The target was the ADP ribosyltransferase domain-containing protein from Actinopolyspora mortivallis.

Target sequence: MALRRYVGEDASTINDTLRNGDAFDREYMSREVEHLRNALDNMPTPENPVVYRDLHVAPENLSKLLDRYVPGETVTEPGFTSASKDLPPEMFGDQPGFERVRMIIDEPKNAVDLEKLNPDEREVLWKNDHRFAVDEVTRDSDGNLKIRLTDVGQKGE

Starting nanobody, numbered sequentially along the chain: QVQLQESGGGLVQAGGSLRLSCAASGRTSSILSMGWFRQAPGTEREFVAAIIWSSGNTYYADSVKGRFTISIDKAKNTVYLQMNSLKPEDTAVYYCAAIAESPFGNTRDYWGQGTQVTVSS

Predicted starting complex, target first:
């Protein structure tokens, strides 16, 4: 199954190319990106009203993240974006060495539901170049960064 | 998709030593860090020690600095906690924990089932 490979073994390579590659790298990968985009068109829409994307960010990279996620603005994600249907259990609330960022994504209407393909992850996935409205950026009482997003639509739509 | 298995807990006299091990299996290439937390009855779980997988940088709670040492064996995907000069207040269930990335970069926290350490006076 080509889709299983794309959302597993190949996923990080595809996203690294989309996020960090130059125009030649992205053109070289463009066939694989198109195939993954088309495969997702056959997947169901999640019914969840909210989904969660957790990041552990090295402290030196936090300012770059916050420059992109500005309340009241829209961010375009060049890569494929995943999130979990489940709120992860509380774990490393204050682990040194990383900044914990939780993205709370409302109304994932344009995501596809990958649960049947990989039921252990309970994952939803947006196509590359998806746009999210940044509703709020706050810190909780433990100092963890929270970013509230709303699913807007694909770039150019 | 990371499973954690702790070992090495037990009963020890105050001033003694124990070495805890935690073996990781599954999608271990995605591990960013591993560490140890502990919880005594009637208390909240507290951080003990952590190690960043790529750099080897280590971090310790103030209560264990100088007595506990965290280390890794990357070939075995195993983290160790060497606990020396143990005190009764070190009595707790010790949990191994890991942070790992999914293929599209969403990070998840994983926990072992815990191992009991009891320090008698």
């Amino acid at each position: 199954m080509a889709l299983r490979r794309y959302v597993g073994e190949d996923a990080s390579t595809i996203n690294d190319t989309l996020r960090n590659g130059d125009a030649f790298d992205r053109e070289y990968m463009s066939r694989e990106v198109e195939h993954l985009r088309n495969a997702l068109d056959n997947m169901p829409t999640p019914e969840n009203p909210v989904v969660y994307r957790d990041l552990h960010v090295a402290p030196e990279n936090l300012s770059k993240l916050l420059d992109r996620y500005v309340p009241g603005e829209t961010v375009t994600e060049p890569g494929f974006t995943s999130a979990s249907k489940d709120l992860p259990p509380e774990m490393f609330g204050d682990q040194p060495g990383f900044e914990r960022v939780r993205m709370i994504i409302d109304e994932p209407k344009n995501a596809v539901d990958l649960e049947k393909l990989n039921p252990d992850e309970r994952e939803v996935l947006w196509k590359n170049d998806h746009r999210f409205a940044v509703d709020e950026v706050t810190r909780d009482s433990d100092g963890n960064l929270k970013i509230r997003l709303t699913d807007v639509g694909q770039k150019g739509e | 998709q990371v499973q954690l298995q702790e070992s090495g807990g037990g009963l020890v006299q105050a001033g003694g030593s124990l070495r805890l091990s935690c073996a990781a299996s599954g999608r271990t290439s995605s591990i960013l860090s591993m560490g140890w937390f502990r919880q005594a009855p009637g208390t909240e779980r507290e951080f003990v020690a952590a190690i960043i997988w790529s750099s080897g940088n280590t971090y310790y709670a103030d209560s264990v600095k100088g007595r506990f040492t965290i280390s890794i064996d990357k070939a075995k995907n195993t983290v160790y906690l060497q606990m020396n000069s143990l005190k009764p207040e070190d009595t707790a269930v010790y949990y191994c924990a890991a942070i790992a990335e999914s293929p599209f970069g969403n990070t998840r926290d994983y926990w072992g089932q815990g191992t009991q350490v009891t320090v008698s006076s």

None of these binders was made or assayed; all structures and outcomes were computed.

Round 1 introduced A97->F, G105->L and D109->E in the binder's CDR3. A97 had rested against target F92, G105 had grazed target R53 to L55, and D109 had touched target M91 and F92 while forming a salt bridge with R100. Honestly, the mutant looked like a large step backward in the predictions, and the starting nanobody remained the working design. No reliable complex emerged. Crowding from enlarging two very small residues was a possible cause.

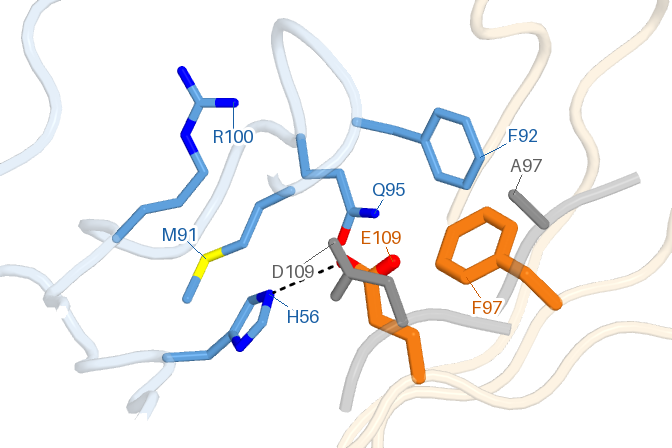
D109->E and A97->F are shown with old side chains in gray, new ones in orange, and target residues including M91, F92 and R100 in blue. Dashes in these pictures mark polar contacts in a single prediction; the description keeps to bonds found in a majority of the models.

Round 2 tried P103->I and N106->L in CDR3. P103 had touched target G8 and shared a backbone hydrogen bond with S12; N106 had lain against target R53 and bonded to the D54 backbone. The pair was flagged for a predicted affinity loss and dropped. Its placement was uncertain, but leucine cannot make asparagine's side-chain hydrogen bonds, which may have mattered.

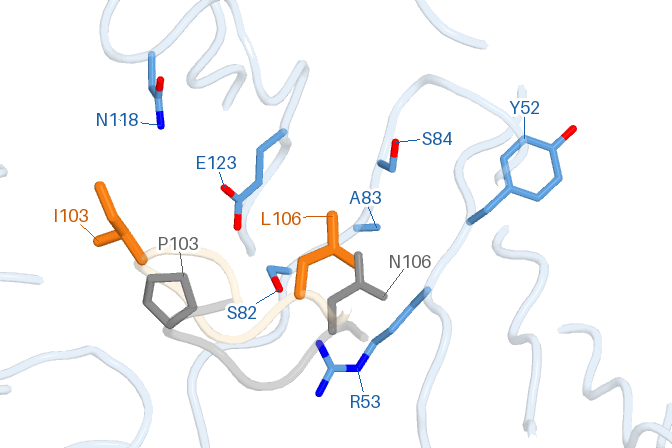
N106->L and P103->I are shown with target R53, S82, S84 and E123.

Round 3 combined Y59->F in CDR2 with I99->H and P103->L in CDR3. Y59 had contacted target P96 and G97, I99 target H56, F92 and Q95, and P103 target G8 and S12. Once this variant was considered, binding was expected to fall far below that of the working design. It was set aside, with no dependable structure to show which mutation was responsible.

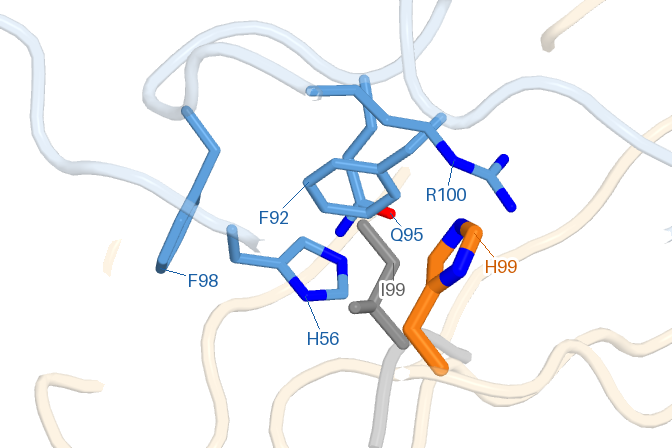
I99->H is shown with target H56, F92, Q95 and R100.

Round 4 made I99->L and T107->W in CDR3. I99 had sat among target H56, F92 and Q95, while T107 had hydrogen-bonded along the target strand from D54 to H56. Applied to this binder, the mutations yielded a looser predicted complex and were not kept. L99 retained only target F92. W107 preserved the backbone pairing with target D54 and reached Q95, but threonine's other hydrogen bonds vanished, and binder P103 left target G8 and S12. The bulky indole may have displaced the loop.

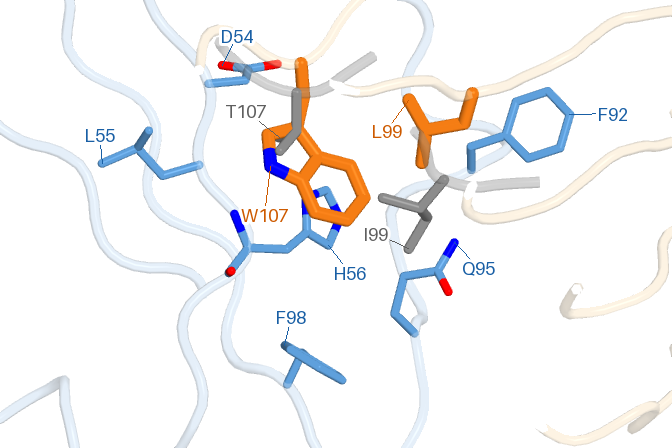
T107->W and I99->L are shown with target D54, L55, H56 and F92.

Round 5 brought T28->S in CDR1, I52->W in CDR2, and I99->E and T107->V in CDR3. T28 had lacked a stable contact, I52 had touched target F98, I99 target H56, F92 and Q95, and T107 the target's D54 strand. Honestly, the modelled mutant looked like an improvement, and it became the working design. W52 spread across target H56, D94 and Q95, and E99 kept target F92 while forming a salt bridge with R100. V107 maintained the strand pairing, S28 brushed target G8, and binder R108 bonded to the target's E121 backbone. Charge pairing and a broader aromatic surface plausibly helped, though no mutation was tried alone.

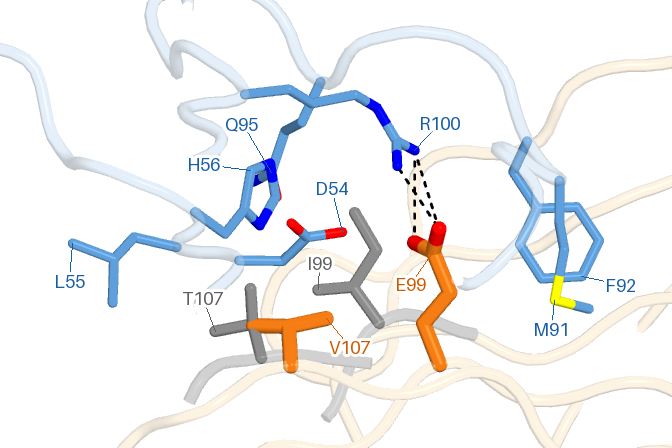
T107->V and I99->E are shown with target D54, L55, F92 and R100.

Round 6 tested L32->N in CDR1 and A98->Q in CDR3. L32 had only skimmed target H56, and A98 target M91 and F92. The flag here was a large predicted affinity loss, so neither was retained. N32 and binder E99 hydrogen-bonded to target H56, binder D109 paired with target R100, and Q98 hardly reached target F92. However, binder Q1 lost target E121 and binder F47 lost target F92. The contacts did not explain so large a drop; glutamine may have disturbed the base of CDR3.

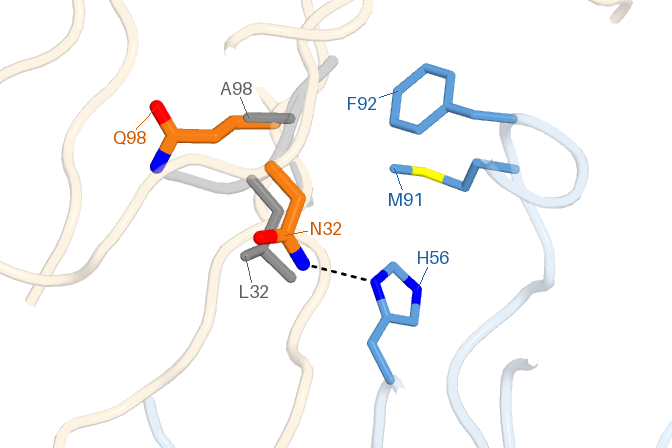
L32->N and A98->Q are shown with target H56, M91 and F92.

Round 7 placed A97->I and D109->F in CDR3, where A97 had touched target M91 and F92, and D109 target P89 and M91. With this variant, binding was expected to decrease, and the working design stood. I97 met target P89 instead, and F109 covered target P88, P89 and M91. Binder F37 lost target M91 and binder E99 lost target F92, suggesting that the added bulk disrupted the fit around this target loop.

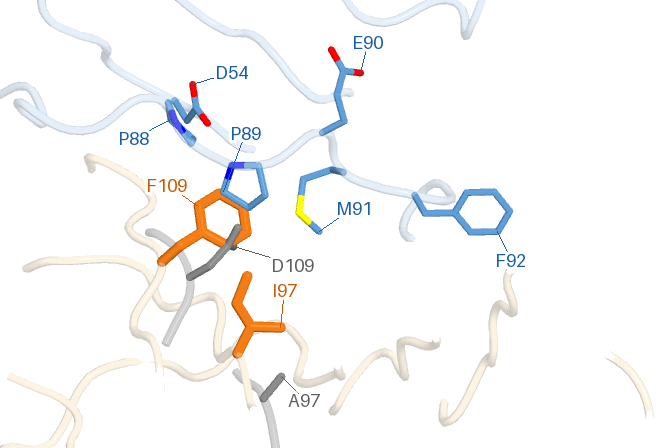
D109->F and A97->I are shown with target P88, P89, M91 and F92.

Round 8 changed CDR3 through A97->L, E99->D, F104->M and G105->Q. A97 had contacted target M91 and F92, and E99 target F92 and R100. F104 had nestled among target V7, A11, N15, F80, S82 and L125, with G105 just reaching the target's R53 strand. Together, the mutations yielded a much looser binder in the predictions and were discarded. No trustworthy arrangement was found. Removing the ring from its pocket, shortening the acid or enlarging the small residues could each have contributed.

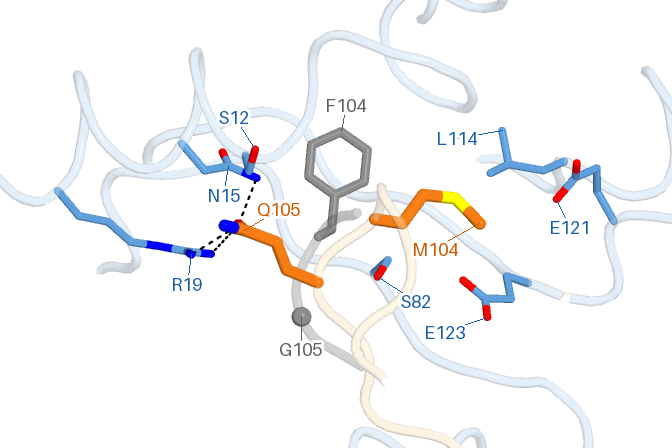
F104->M and G105->Q are shown with target S12, N15, R19 and S82.

Round 9 paired L32->I in CDR1 with D109->N in CDR3. L32 had grazed target H56, and D109 had leaned on target P89 and M91. Honestly, this mutant looked like a step forward in predicted binding, and it became the working design. I32 settled against target H56, while N109 hydrogen-bonded to the target's P89 backbone and kept M91. Unlike aspartate, asparagine can donate a side-chain hydrogen bond to a carbonyl, so either that bond or the closer packing may have helped.

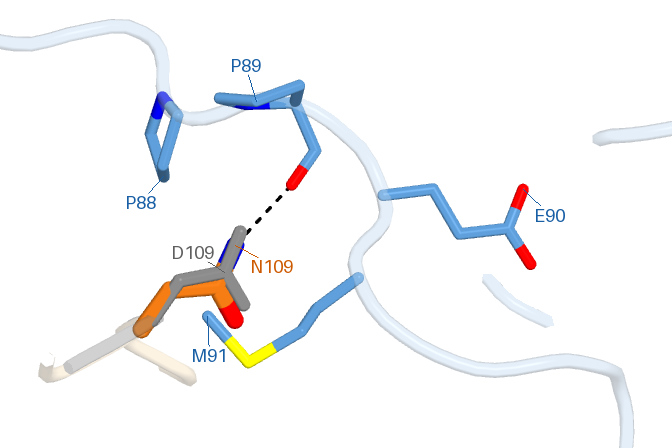
D109->N is shown with target P88, P89, E90 and M91.

Round 10 made M34->R in CDR1, N57->Y and Y59->F in CDR2, and Y110->L in CDR3. M34 had lightly touched target F92, N57 target Q95, and Y59 target D94 to P96; Y110 had hydrogen-bonded to target E121. The set drew a flag for lower predicted affinity and was dropped. Y57 reached target P96 and F59 target F92 and G93, while R34 stayed marginal. L110 and binder Q1 both lost target E121, which perhaps outweighed the new packing.

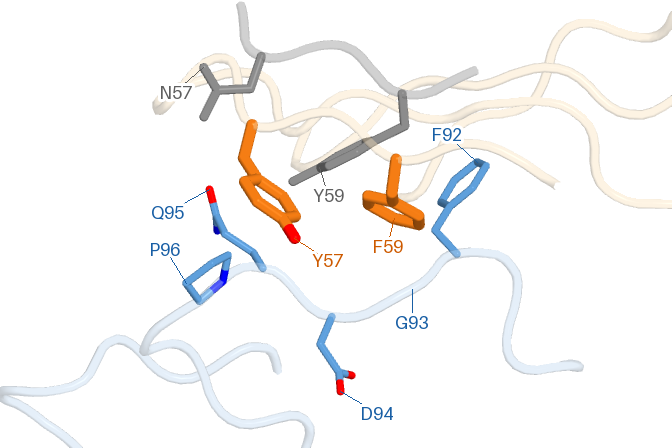
Y59->F and N57->Y are shown with target F92, G93 and P96.

Round 11 tried M34->I in CDR1 and E99->F in CDR3. M34 had brushed target F92, while E99 had pressed against it and paired with target R100. Once both were in place, binding was expected to weaken, so the working design was unchanged. I34 remained peripheral, and F99 contacted target E90, M91 and F92. The ring probably failed to repay the lost salt bridge and may have displaced its neighbours, since binder S33 lost target F92, and binder F37 and N109 lost target M91.

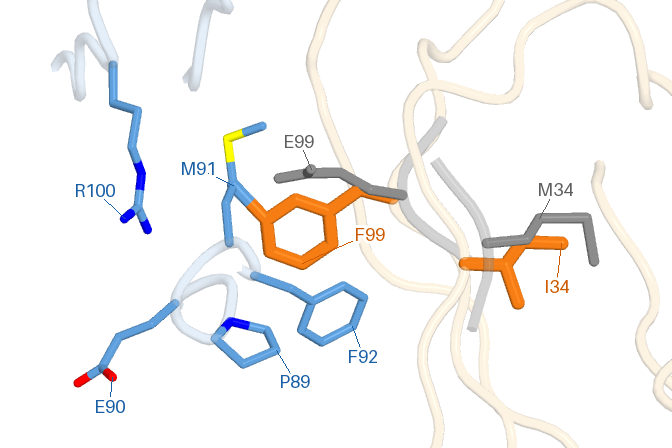
E99->F and M34->I are shown with target E90, M91, F92 and R100.

Round 12 combined S29->F in CDR1 with P103->I and N109->T in CDR3. S29 had made no lasting contact, P103 had touched target G8, and N109 had held the target's P89 backbone and M91. Applied to the working design, these yielded a weaker predicted binder and were left behind. F29 found no partner, and I103 contacted target V7, G8 and A11. T109 touched target P89 without the hydrogen bond or the M91 contact, a plausible source of the decline.

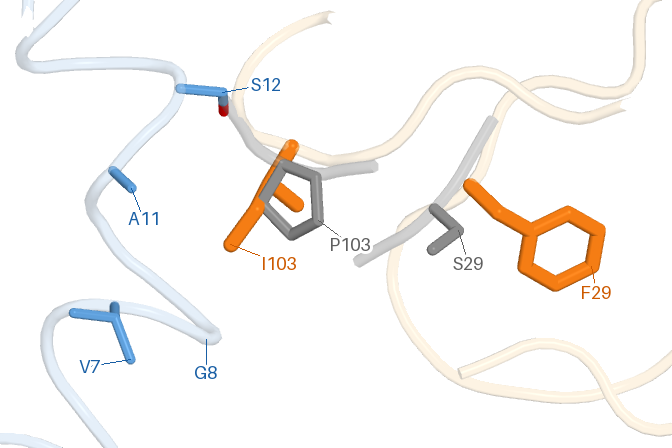
P103->I and S29->F are shown with target V7, G8, A11 and S12.

Round 13 introduced E99->K and R108->W in CDR3. E99 had formed a salt bridge with target R100, and R108 with target D86 and E121. Honestly, the computed mutant looked like a major setback, and it was not kept. The nanobody sat differently, with K99 bonding to the target's H56 backbone and W108 against target H56, Q95 and F98. Undoing the charge complementarity at both positions likely destabilized the earlier orientation.

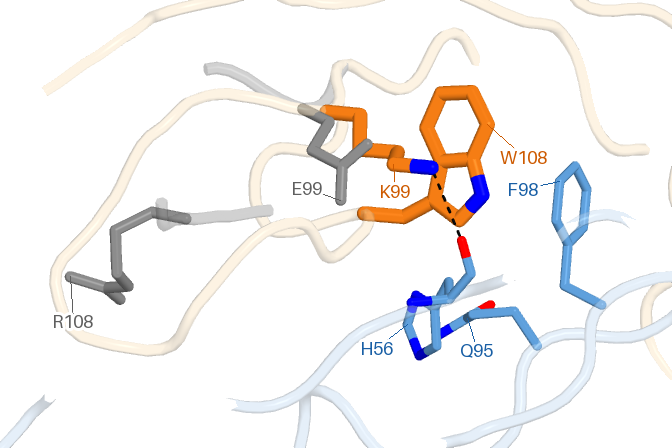
R108->W and E99->K are shown with target H56, Q95 and F98, with the old binder laid onto the new pose.

Round 14 made R27->Y in CDR1, N57->D in CDR2, and A97->V and G105->R in CDR3. R27 had skimmed target G8, N57 target Q95, and G105 target R53 to L55; A97 had rested on target M91. This variant was flagged for a steep predicted affinity loss and discarded. Y27 and D57 had no stable contacts, V97 touched target M91 and F92, and binder R108 lost target S84. R105 landed near target R19, making repulsion between positive charges a likely contributor.

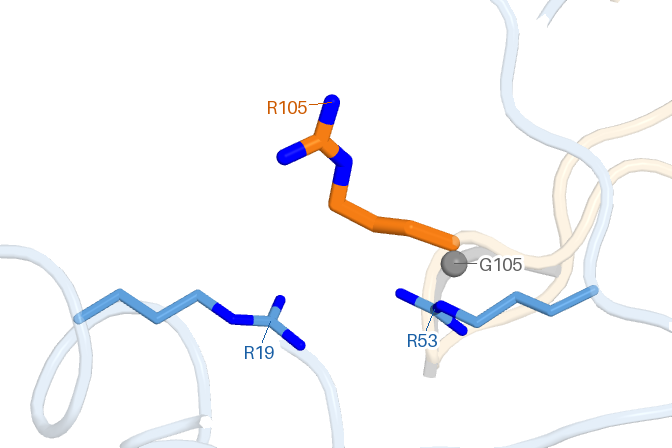
G105->R is shown with target R19 and R53.

Round 15 tested S33->I in CDR1 with S102->E and P103->I in CDR3. S33 had contacted target F92, S102 had grazed target S82, and P103 had touched target G8. Once this variant was considered, binding was expected to increase, and it became the working design. I33 lay against target F92, I103 against target G8 and A11, and E102 just reached target E123. Binder F104 traded target V7 and N15 for L36, and binder N106 bonded to target S84. Added hydrophobic surface plausibly helped, although P103->I had also appeared in losing combinations.

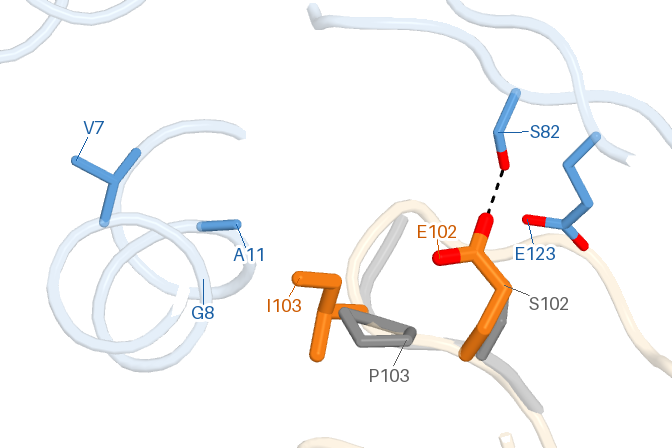
P103->I and S102->E are shown with target G8, A11, S82 and E123.

Round 16 brought S54->R and S55->G in CDR2 and N109->T in CDR3. S54 had lacked a regular partner, S55 had brushed target Q95, and N109 had touched target P89 and M91, bonding to the P89 backbone. On this binder, the mutations yielded looser modelled binding and were dropped. Neither R54 nor G55 engaged the target. T109 kept the packing but again lacked the hydrogen bond, a loss that new contacts elsewhere with target H56 and P96 apparently did not offset.

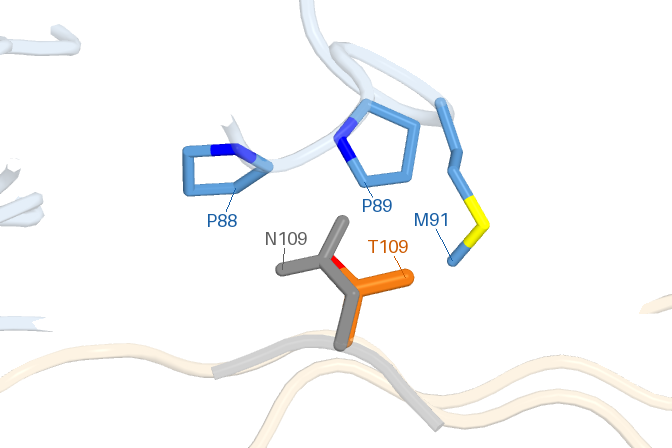
N109->T is shown with target P88, P89 and M91.

Round 17 combined S28->T in CDR1 with E99->M, I103->Y and V107->N in CDR3. S28 had grazed target E9, E99 had engaged target F92 and R100, I103 target G8 and A11, and V107 target D54 and L55. Honestly, the mutant looked like a long step backward in predicted binding, and it was rejected. It could not be placed reliably. Methionine could not supply the salt bridge, and tyrosine may have been too large beside the target helix.

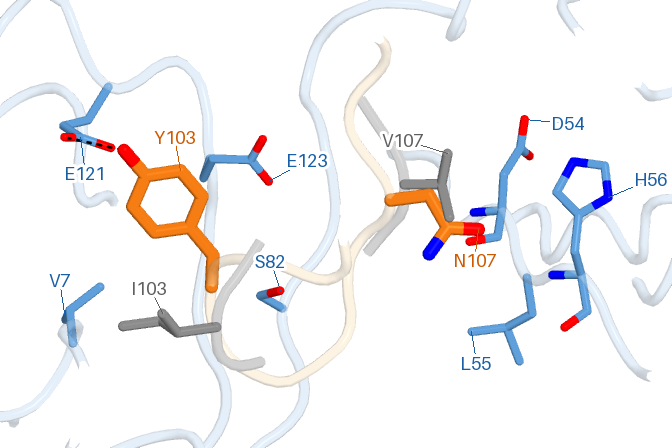
I103->Y and V107->N are shown with target V7, D54, L55 and H56.

The best design overall came from round 15 and was predicted to bind far better than the start. It carried T28->S, L32->I, S33->I, I52->W, I99->E, S102->E, P103->I, T107->V and D109->N.

Final sequence: QVQLQESGGGLVQAGGSLRLSCAASGRSSSIIIMGWFRQAPGTEREFVAAIWWSSGNTYYADSVKGRFTISIDKAKNTVYLQMNSLKPEDTAVYYCAAEAEEIFGNVRNYWGQGTQVTVSS

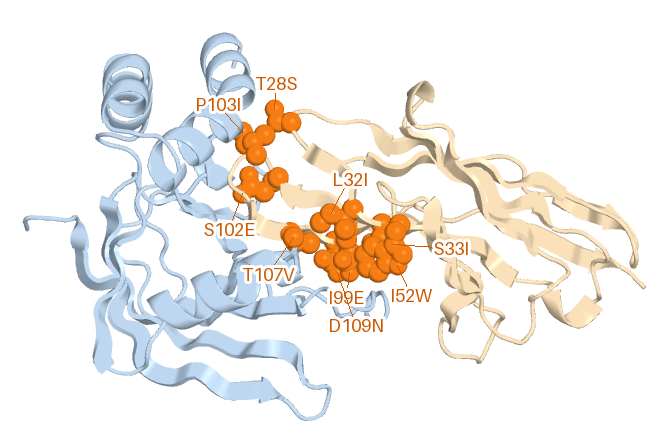
The whole final complex is shown with the target pale blue, the binder pale orange, and side chains that differ from the start as orange spheres.

Because mutations always came in groups, preferences at single positions remained inferences. The predictions favored a CDR3 running along the target's D54 strand, with compact V107 pairing backbones, polar N106 supplying hydrogen bonds, aromatic F104 filling the pocket by target L36, F80 and L125, and aliphatic I103 against target G8 and A11. They also favored a hydrophobic cradle for target M91 and F92, built from binder I33, F37, F47, A50, A97 and W111, with binder I32 and W52 covering target H56. The preferred polar partners were glutamate at binder 99 for target R100, arginine at binder 108 for the target's acidic patch around E123, and asparagine at binder 109 for the target's P89 backbone. The predictions went against combinations that enlarged binder A97, A98 or G105, put large aromatics at 103 or 107, or gave up those salt bridges and the amide hydrogen bonds of N106 and N109.